# Antibody design notes: the helix and loop face of a RidA family protein

Target, a RidA family protein from Pseudomonadota: MQFINPEQVLAPQGGYSNSVVSGDLIFVAGQVGVDAQMKFTGSAGMADQTRQTLANIEAILKAAHAGLEDVVSATVFVSDFAAYKEFDRVWTECFGAHRPARATVRAELVLPQLLVEIQVIARRPANAEHA
Starting antibody, heavy and light variable domains: VH: EVQLQESGPSLVKPSQTLSLTCSVTGDSITNNHGSWIRKFPGNKLEYMGYIDHSGDTEYHPSLKSRISITRDTSKNQYYLQLNSVTTEDTATYYCARHQGKYWGQGTSVTVSS VL: DIVLTQSPATLSVTPGDSVSLSCRASQSIGTLLHWYQQKSHESPRLLIKYASILLSGIPSRFSGSGSGTDFTLSINSVETEDFGMYFCQQVSSDISTFGGGTKLEIK

This is the structural model for those sequences.
Amino acid sequence: MQFINPEQVLAPQGGYSNSVVSGDLIFVAGQVGVDAQMKFTGSAGMADQTRQTLANIEAILKAAHAGLEDVVSATVFVSDFAAYKEFDRVWTECFGAHRPARATVRAELVLPQLLVEIQVIARRPANAEHA
Amino acid sequence: EVQLQESGPSLVKPSQTLSLTCSVTGDSITNNHGSWIRKFPGNKLEYMGYIDHSGDTEYHPSLKSRISITRDTSKNQYYLQLNSVTTEDTATYYCARHQGKYWGQGTSVTVSS
Amino acid sequence: DIVLTQSPATLSVTPGDSVSLSCRASQSIGTLLHWYQQKSHESPRLLIKYASILLSGIPSRFSGSGSGTDFTLSINSVETEDFGMYFCQQVSSDISTFGGGTKLEIK
Repeated sequence: MQFINPEQVLAPQGGYSNSVVSGDLIFVAGQVGVDAQMKFTGSAGMADQTRQTLANIEAILKAAHAGLEDVVSATVFVSDFAAYKEFDRVWTECFGAHRPARATVRAELVLPQLLVEIQVIARRPANAEHA
Repeated sequence: EVQLQESGPSLVKPSQTLSLTCSVTGDSITNNHGSWIRKFPGNKLEYMGYIDHSGDTEYHPSLKSRISITRDTSKNQYYLQLNSVTTEDTATYYCARHQGKYWGQGTSVTVSS
Repeated sequence: DIVLTQSPATLSVTPGDSVSLSCRASQSIGTLLHWYQQKSHESPRLLIKYASILLSGIPSRFSGSGSGTDFTLSINSVETEDFGMYFCQQVSSDISTFGGGTKLEIK
């Protein structure tokens, strides 16, 4: 079992890891739309936060020798469903034709500025086991 | 393998409409965004706008009054219209997909009388 | 209205040298920056997404770093095939912007 916390992503702010590799599954902790220094980007709107969140997830997966194309399951927490279409537009921009199982729910997030949090499970690519 | 190919006239007169086509093979255009980017003489790149997977568009503010990006999903093609062109619209025009992973070869357009 | 400033405008180097190319954003864009290479008569080629994620098939001598406003593309031991233009692109906005480019040329 491996615990992975790449330096390009905000370090865990509590008793968790950014990802855990167990067998052929990669579990990625809920990511939010801040950089490694806990700063928001641009207008900090839903599109900005979703892009940064998915960039963080992709960086974490890369450290585990995987990519967004390896994501099989996602849980998405949004603070305001009025912005759902904007979130989903950016999601499709990043995932394209790859369509993991996804749940999207409304939830109050730990900081009032946060609009989105995404937790994913990915499957390790077969050839990454020998890298 | 996703491939993009631009086509259209290489010479357009001032005040006319520039019309370009981007033909996509290897993936359905409904699976991701399509973008138009142009490169001016002097190597300056400008992102002109996009059409998303559902057909909604966003355009560069400086072009919004004269640009139109459309698509035909049955032909798997994107289209660019740029109205009222001037010599300042002389550029190489590209279509791109998948956050810039795939680009067409580009088509050179000169606006001249 | 995010402006990207690339420097230097031109780098003249000998194959085997290591180089760093700079891109500065007019406001914080997190890690939402891409790097492209464009050789003469070719389309732009995406090298690095999100500041530091190297695309499959791109040689490992390329690397990217930075966040916020200051970003760097590094090429360790430049090869003859690496000469050409390099552009950064911010992808924080729906309508992105590009830097003015850095020309990497043989000394």

Everything below, structures and outcomes alike, was computed by a structure prediction model, and none of it has been checked by experiment. Residues are numbered sequentially along each chain, not by an antibody scheme.

The site combines two helical stretches with nearby loops. The light chain covers the target's D48, R51, Q52, A55, E58, A59 and K62, plus the loop around F40, T41 and G42. The heavy chain covers the target's K85, R89, T92, E93 and C94, then G96, A97 and R99. The surface is mixed: small alanines and glycines sit among many charges. In the starting model, light D94 formed salt bridges with the target's R51 and R89, light K49 paired with E58, and heavy D56 paired with K85. Each round below changed the working design, meaning the best one so far.

## 1. Light T31N and light S92G

The round paired T31N in CDR-L1 with S92G in CDR-L3, and the pair was much less likely to bind, by the model. The working design stayed as it was. Light T31 had hydrogen-bonded to the target's Q52 through both backbone and side chain, while the S92 side chain bonded to D48 and its backbone to R51. The model gave the variant no dependable placement, so its new contacts can't be read. Glycine has no side chain to offer D48, which may have contributed, but the two mutations were not separated.

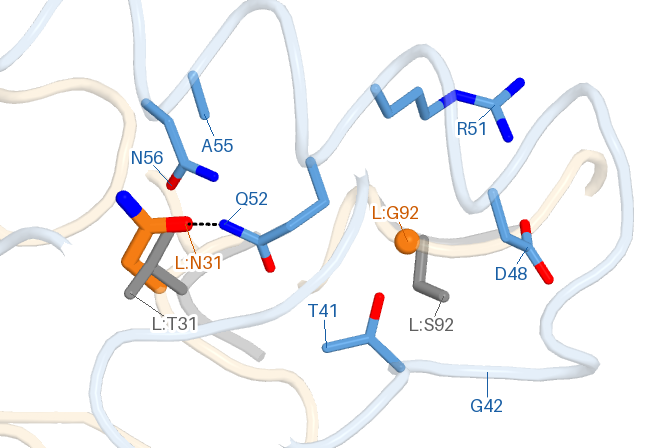
Light T31N and S92G, old side chains in gray and new in orange, near the target's D48, R51 and Q52 in blue. Here and below, any dashes link polar atoms that lie close in one sampled model; some don't hold up in repeat predictions, and the text doesn't count them.

## 2. Heavy H53F and heavy Q99N

H53F in CDR-H2 came together with Q99N in CDR-H3. The pair was predicted to destabilize the complex severely, and the working design was kept. Heavy H53 had rested against the target's T92, and heavy Q99 against E93 and C94. With the variant's pose unreliable, neither replacement has a trustworthy contact. Asparagine is shorter than glutamine and may reach E93 and C94 less well. Phenylalanine's share is unknown.

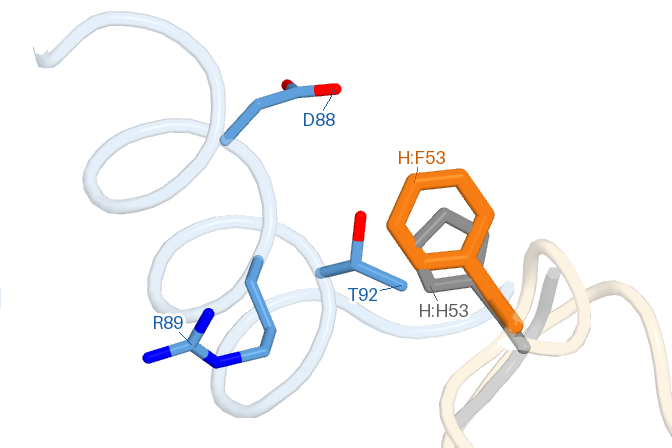
Heavy H53F beside the target's D88, R89 and T92.

## 3. Heavy Q99Y and light G30H

This round put a tyrosine at heavy 99 and a histidine at light 30, in CDR-L1. Predicted binding was far weaker, so neither mutation was carried forward. Heavy Q99 had the same E93 and C94 contacts as before. Light G30 made only slight contact with the target's D35, T41 and Q52. Again the model settled on no reliable arrangement. Both new side chains are larger than the old ones, so crowding is a possible cause, at either position or both.

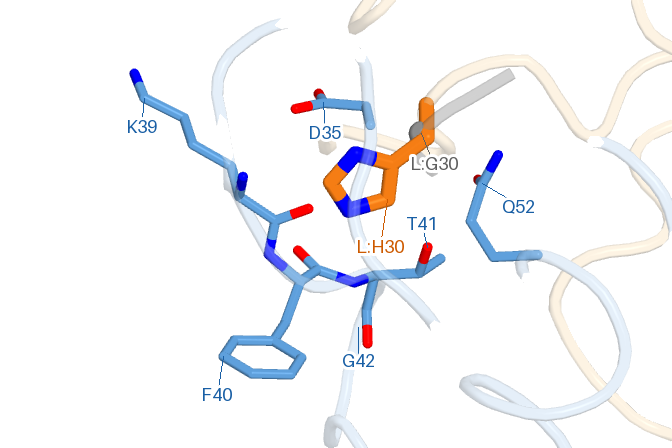
Light G30H near the target's D35, T41 and Q52.

## 4. Light S52T and light I53L

Two neighbors in CDR-L2 changed, S52T and I53L, and the pair was expected to enhance affinity. It became the working design. Light S52 had only grazed the target's Q8, whereas T52 packed against it. Light L53 kept the contacts of I53, lying against E58, A59 and K62. Threonine's extra methyl group plausibly accounts for the fuller contact with Q8, though the gain can't be assigned to one mutation.

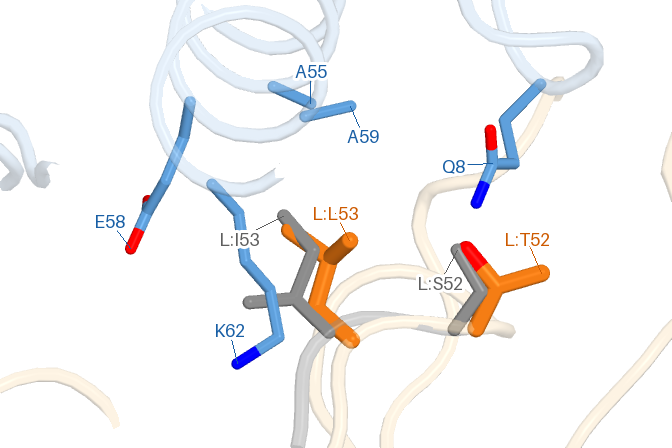
Light S52T and I53L, with the target's Q8, E58, A59 and K62.

## 5. Heavy N32H and heavy H98N

N32H in CDR-H1 was joined by H98N in CDR-H3. The modelled interaction got stronger, and both mutations entered the working design. Heavy position 32 packed against the target's G96 as asparagine and still did so as histidine. Position 98 had no lasting contact with the target before or after. The listed contacts therefore don't explain the improvement, nor do they show which mutation mattered.

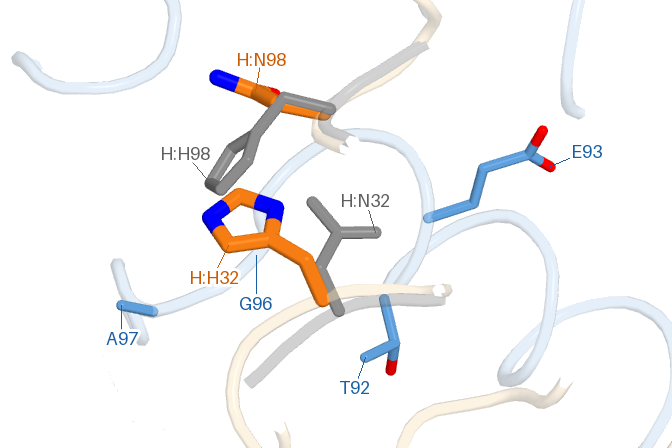
Heavy N32H and H98N near the target's E93, G96 and A97.

## 6. Light G30L and light L32A

CDR-L1 took two mutations, G30L and L32A, and the result was much less likely to bind, by the model. The working design did not change. Light G30 had been a marginal neighbor of the target's D35, T41 and Q52, while light L32 packed against R51 and Q52. No contacts could be trusted in the variant. Alanine is much smaller than leucine and would be expected to cover less of R51 and Q52, but the bulkier residue at 30 may have done equal harm.

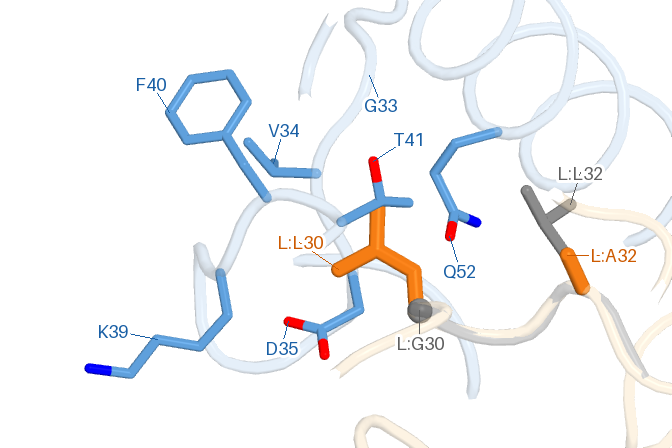
Light G30L and L32A, laid onto the earlier design's pose, near the target's D35, T41 and Q52.

## 7. Light S28D and light Y50S

S28D in CDR-L1 was tested with Y50S in CDR-L2, and together they were predicted to destabilize the complex strongly. Both were dropped. The light S28 side chain had hydrogen-bonded to the backbone of the target's F40. The residue also packed against T41 and shared a backbone-to-backbone hydrogen bond with G42. Light Y50 lay against A55. The variant had no dependable pose. Serine lacks tyrosine's broad ring, so a loss of cover over A55 is one plausible reason; the added charge at 28 is another suspect.

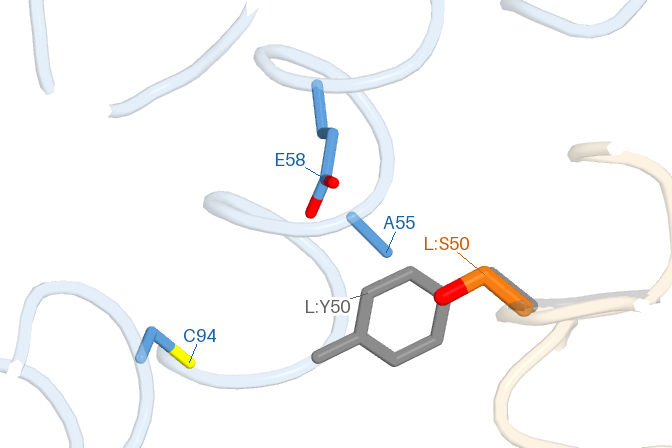
Light Y50S, laid onto the earlier design's pose, near the target's A55, E58 and C94.

## 8. Heavy N31W and light L32I

Heavy N31W, in CDR-H1, was combined with light L32I. Predicted binding was far weaker, and the working design stood. Heavy N31 had packed against the target's A97 and shared a backbone-to-backbone hydrogen bond with it. W31 packed against A97 and R99, but that bond was gone. Light I32 kept leucine's contacts with R51 and Q52. Elsewhere, light D94 lost its salt bridges with R51 and R89, and light S28 lost its bond to F40. The large tryptophan may have disturbed the fit, though the pairing leaves this open.

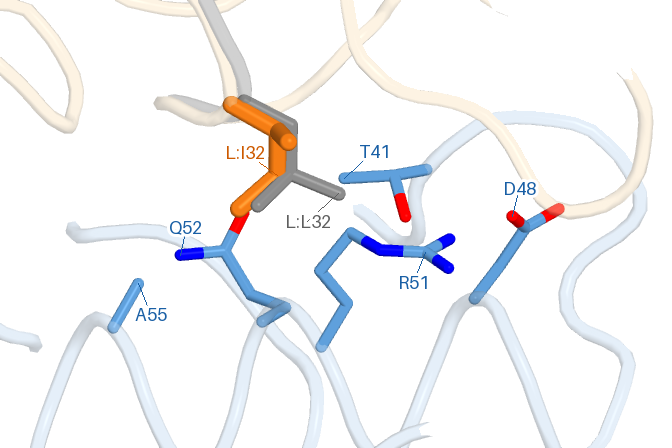
Light L32I near the target's R51 and Q52.

## 9. Light L54T and light S92P

L54T in CDR-L2 accompanied S92P in CDR-L3, and the pair was expected to reduce affinity greatly. The working design was retained. Position 54 kept its backbone hydrogen bond to the target's K62. Position 92 kept its backbone bond to R51 but lost the side-chain bond to D48, as expected for proline, whose side chain cannot hydrogen-bond. Light S28 also lost its bond to F40, light D94 its salt bridge with R89, and light S67 swapped D35 for Q37.

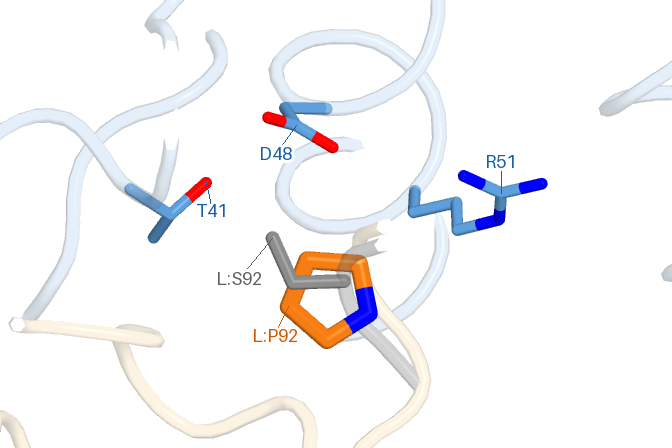
Light S92P near the target's T41, D48 and R51.

## 10. Light L32I and light L53Y

L32I returned, this time with L53Y in CDR-L2. The complex was much less likely to form, by the model, and the working design carried on unchanged. Light I32 again held the target's R51 and Q52. Light Y53 touched E58 and K62 but no longer A59. The backbone bond from light S92 to R51 disappeared, as did the bonds from S28 to F40 and S67 to D35, while light V91 newly packed against R51. Tyrosine's bulk may suit the small A59 poorly, but its effect was not isolated.

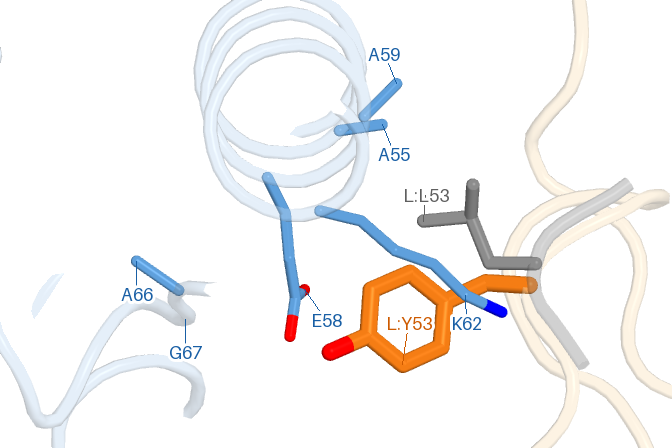
Light L53Y near the target's E58, A59 and K62.

## 11. Heavy N31V and light D94E

Heavy N31V was paired with light D94E in CDR-L3, and the modelled interaction got much weaker. Neither mutation was kept. Heavy V31 packed against the target's G96 and A97 but lost the backbone-to-backbone bond with A97. Light E94 held its salt bridge with R51 and lost the one with R89. Heavy D52 and light L32 gained packing against R89 and T41, while light S28 lost its bond to F40. Glutamate carries aspartate's charge on a longer side chain, which may explain the changed pairing.

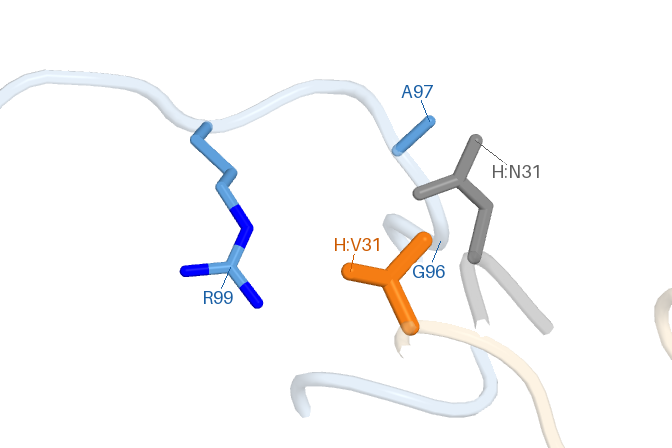
Heavy N31V near the target's G96, A97 and R99.

## 12. Light L32T and light L53Y

L53Y was tried again, now beside L32T, and the pair was predicted to destabilize the complex badly. The working design remained in place. Light L32 had packed against the target's R51 and Q52, and light L53 against E58, A59 and K62. Nothing replaced those contacts reliably, because the model found no settled pose. Threonine is smaller and more polar than leucine, so weaker packing at 32 is plausible, with tyrosine at 53 an equally possible cause.

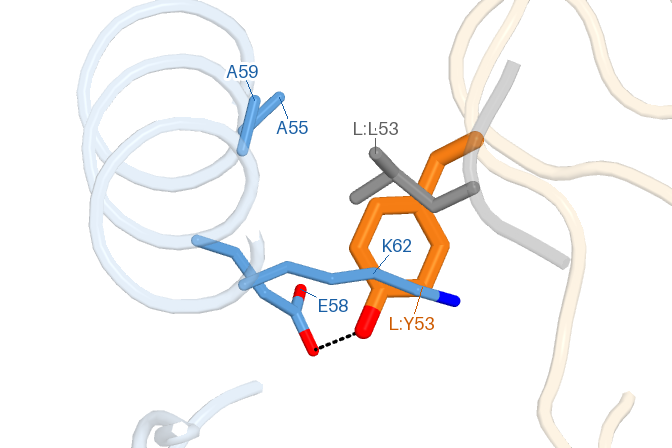
Light L53Y near the target's A55, E58, A59 and K62.

## 13. Heavy D56I and light S28R

D56I in CDR-H2 was coupled with S28R in CDR-L1, and the pair was expected to reduce affinity sharply. Both were discarded. Heavy D56 had formed a salt bridge with the target's K85; I56, with no charge, made no lasting contact. Light R28 gained a salt bridge with D35 and kept the backbone bond with G42, but lost the bond to F40 and lay against K39. Losing the K85 pairing is a likely factor, as is placing arginine beside another positive charge.

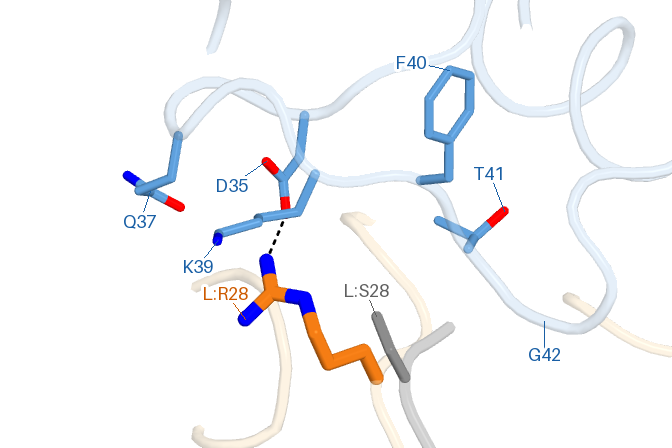
Light S28R near the target's D35, K39, F40 and G42.

## 14. Light S93G

S93G in CDR-L3 was the only mutation in this round, and it was predicted to stabilize the complex, so it joined the working design. Light S93 had only brushed the target's R51; G93 made backbone hydrogen bonds to D48 and R51. Light S92 lost its backbone bond to R51, and light D94 lost both salt bridges. Heavy D52, however, gained a salt bridge with R89. Glycine's small size may have let the loop settle closer, with D52 taking over the charge on R89.

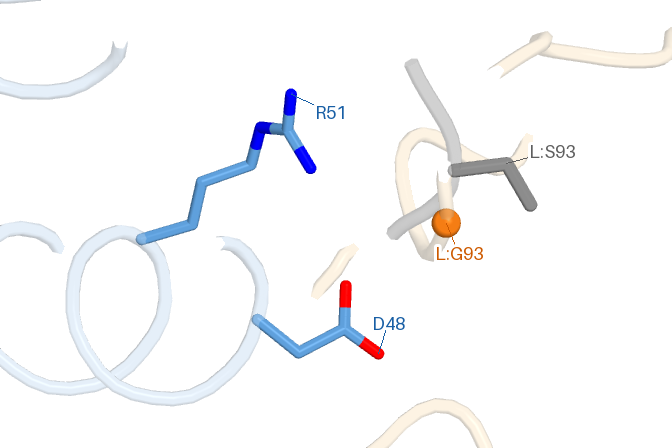
Light S93G near the target's D48 and R51.

## The final design

The working design after S93G was the overall best. It carries light S52T, I53L and S93G with heavy N32H and H98N, and its predicted binding is far stronger than the start's.

Final antibody, heavy and light variable domains: VH: EVQLQESGPSLVKPSQTLSLTCSVTGDSITNHHGSWIRKFPGNKLEYMGYIDHSGDTEYHPSLKSRISITRDTSKNQYYLQLNSVTTEDTATYYCARNQGKYWGQGTSVTVSS VL: DIVLTQSPATLSVTPGDSVSLSCRASQSIGTLLHWYQQKSHESPRLLIKYATLLLSGIPSRFSGSGSGTDFTLSINSVETEDFGMYFCQQVSGDISTFGGGTKLEIK

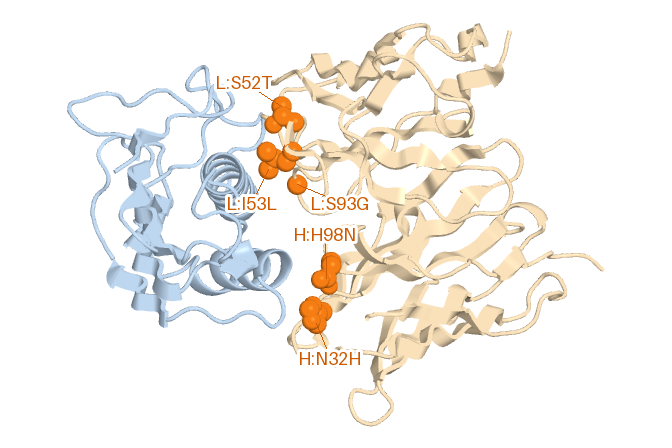
The whole final complex, target in pale blue and antibody in pale orange, with the side chains that differ from the start as orange spheres.

## What this target wants from a binder

The predictions favor a light chain that lies closely along the first helix. Position 53 worked as leucine against E58, A59 and K62, while tyrosine failed there twice, each time beside a change at 32. Leucine remains the best-supported choice at 32: alanine, isoleucine and threonine all appeared in losing pairs, though isoleucine kept the direct contacts. Threonine at 52 is favored for packing against Q8, and tyrosine at 50 for covering A55.

Near the target's D48 and F40 to G42, small residues look safest. Glycine at light 93 has the clearest support, since it was tested alone. Serine is favored at 28 and 92, and glycine at 30, but every alternative there was tested in a pair.

On the heavy chain, the basic residues call for acids: D56 for K85, and D52 and E58 for R89. Light D94 matters less certainly, because the final model does without its salt bridges. Asparagine at 31 and glutamine at 99 are the cautious choices beside A97 and beside E93 and C94; larger and smaller replacements at 99 both sat in losing pairs. Best avoided are bulk against the small residues, the loss of an acid facing K85, and extra positive charge near K39.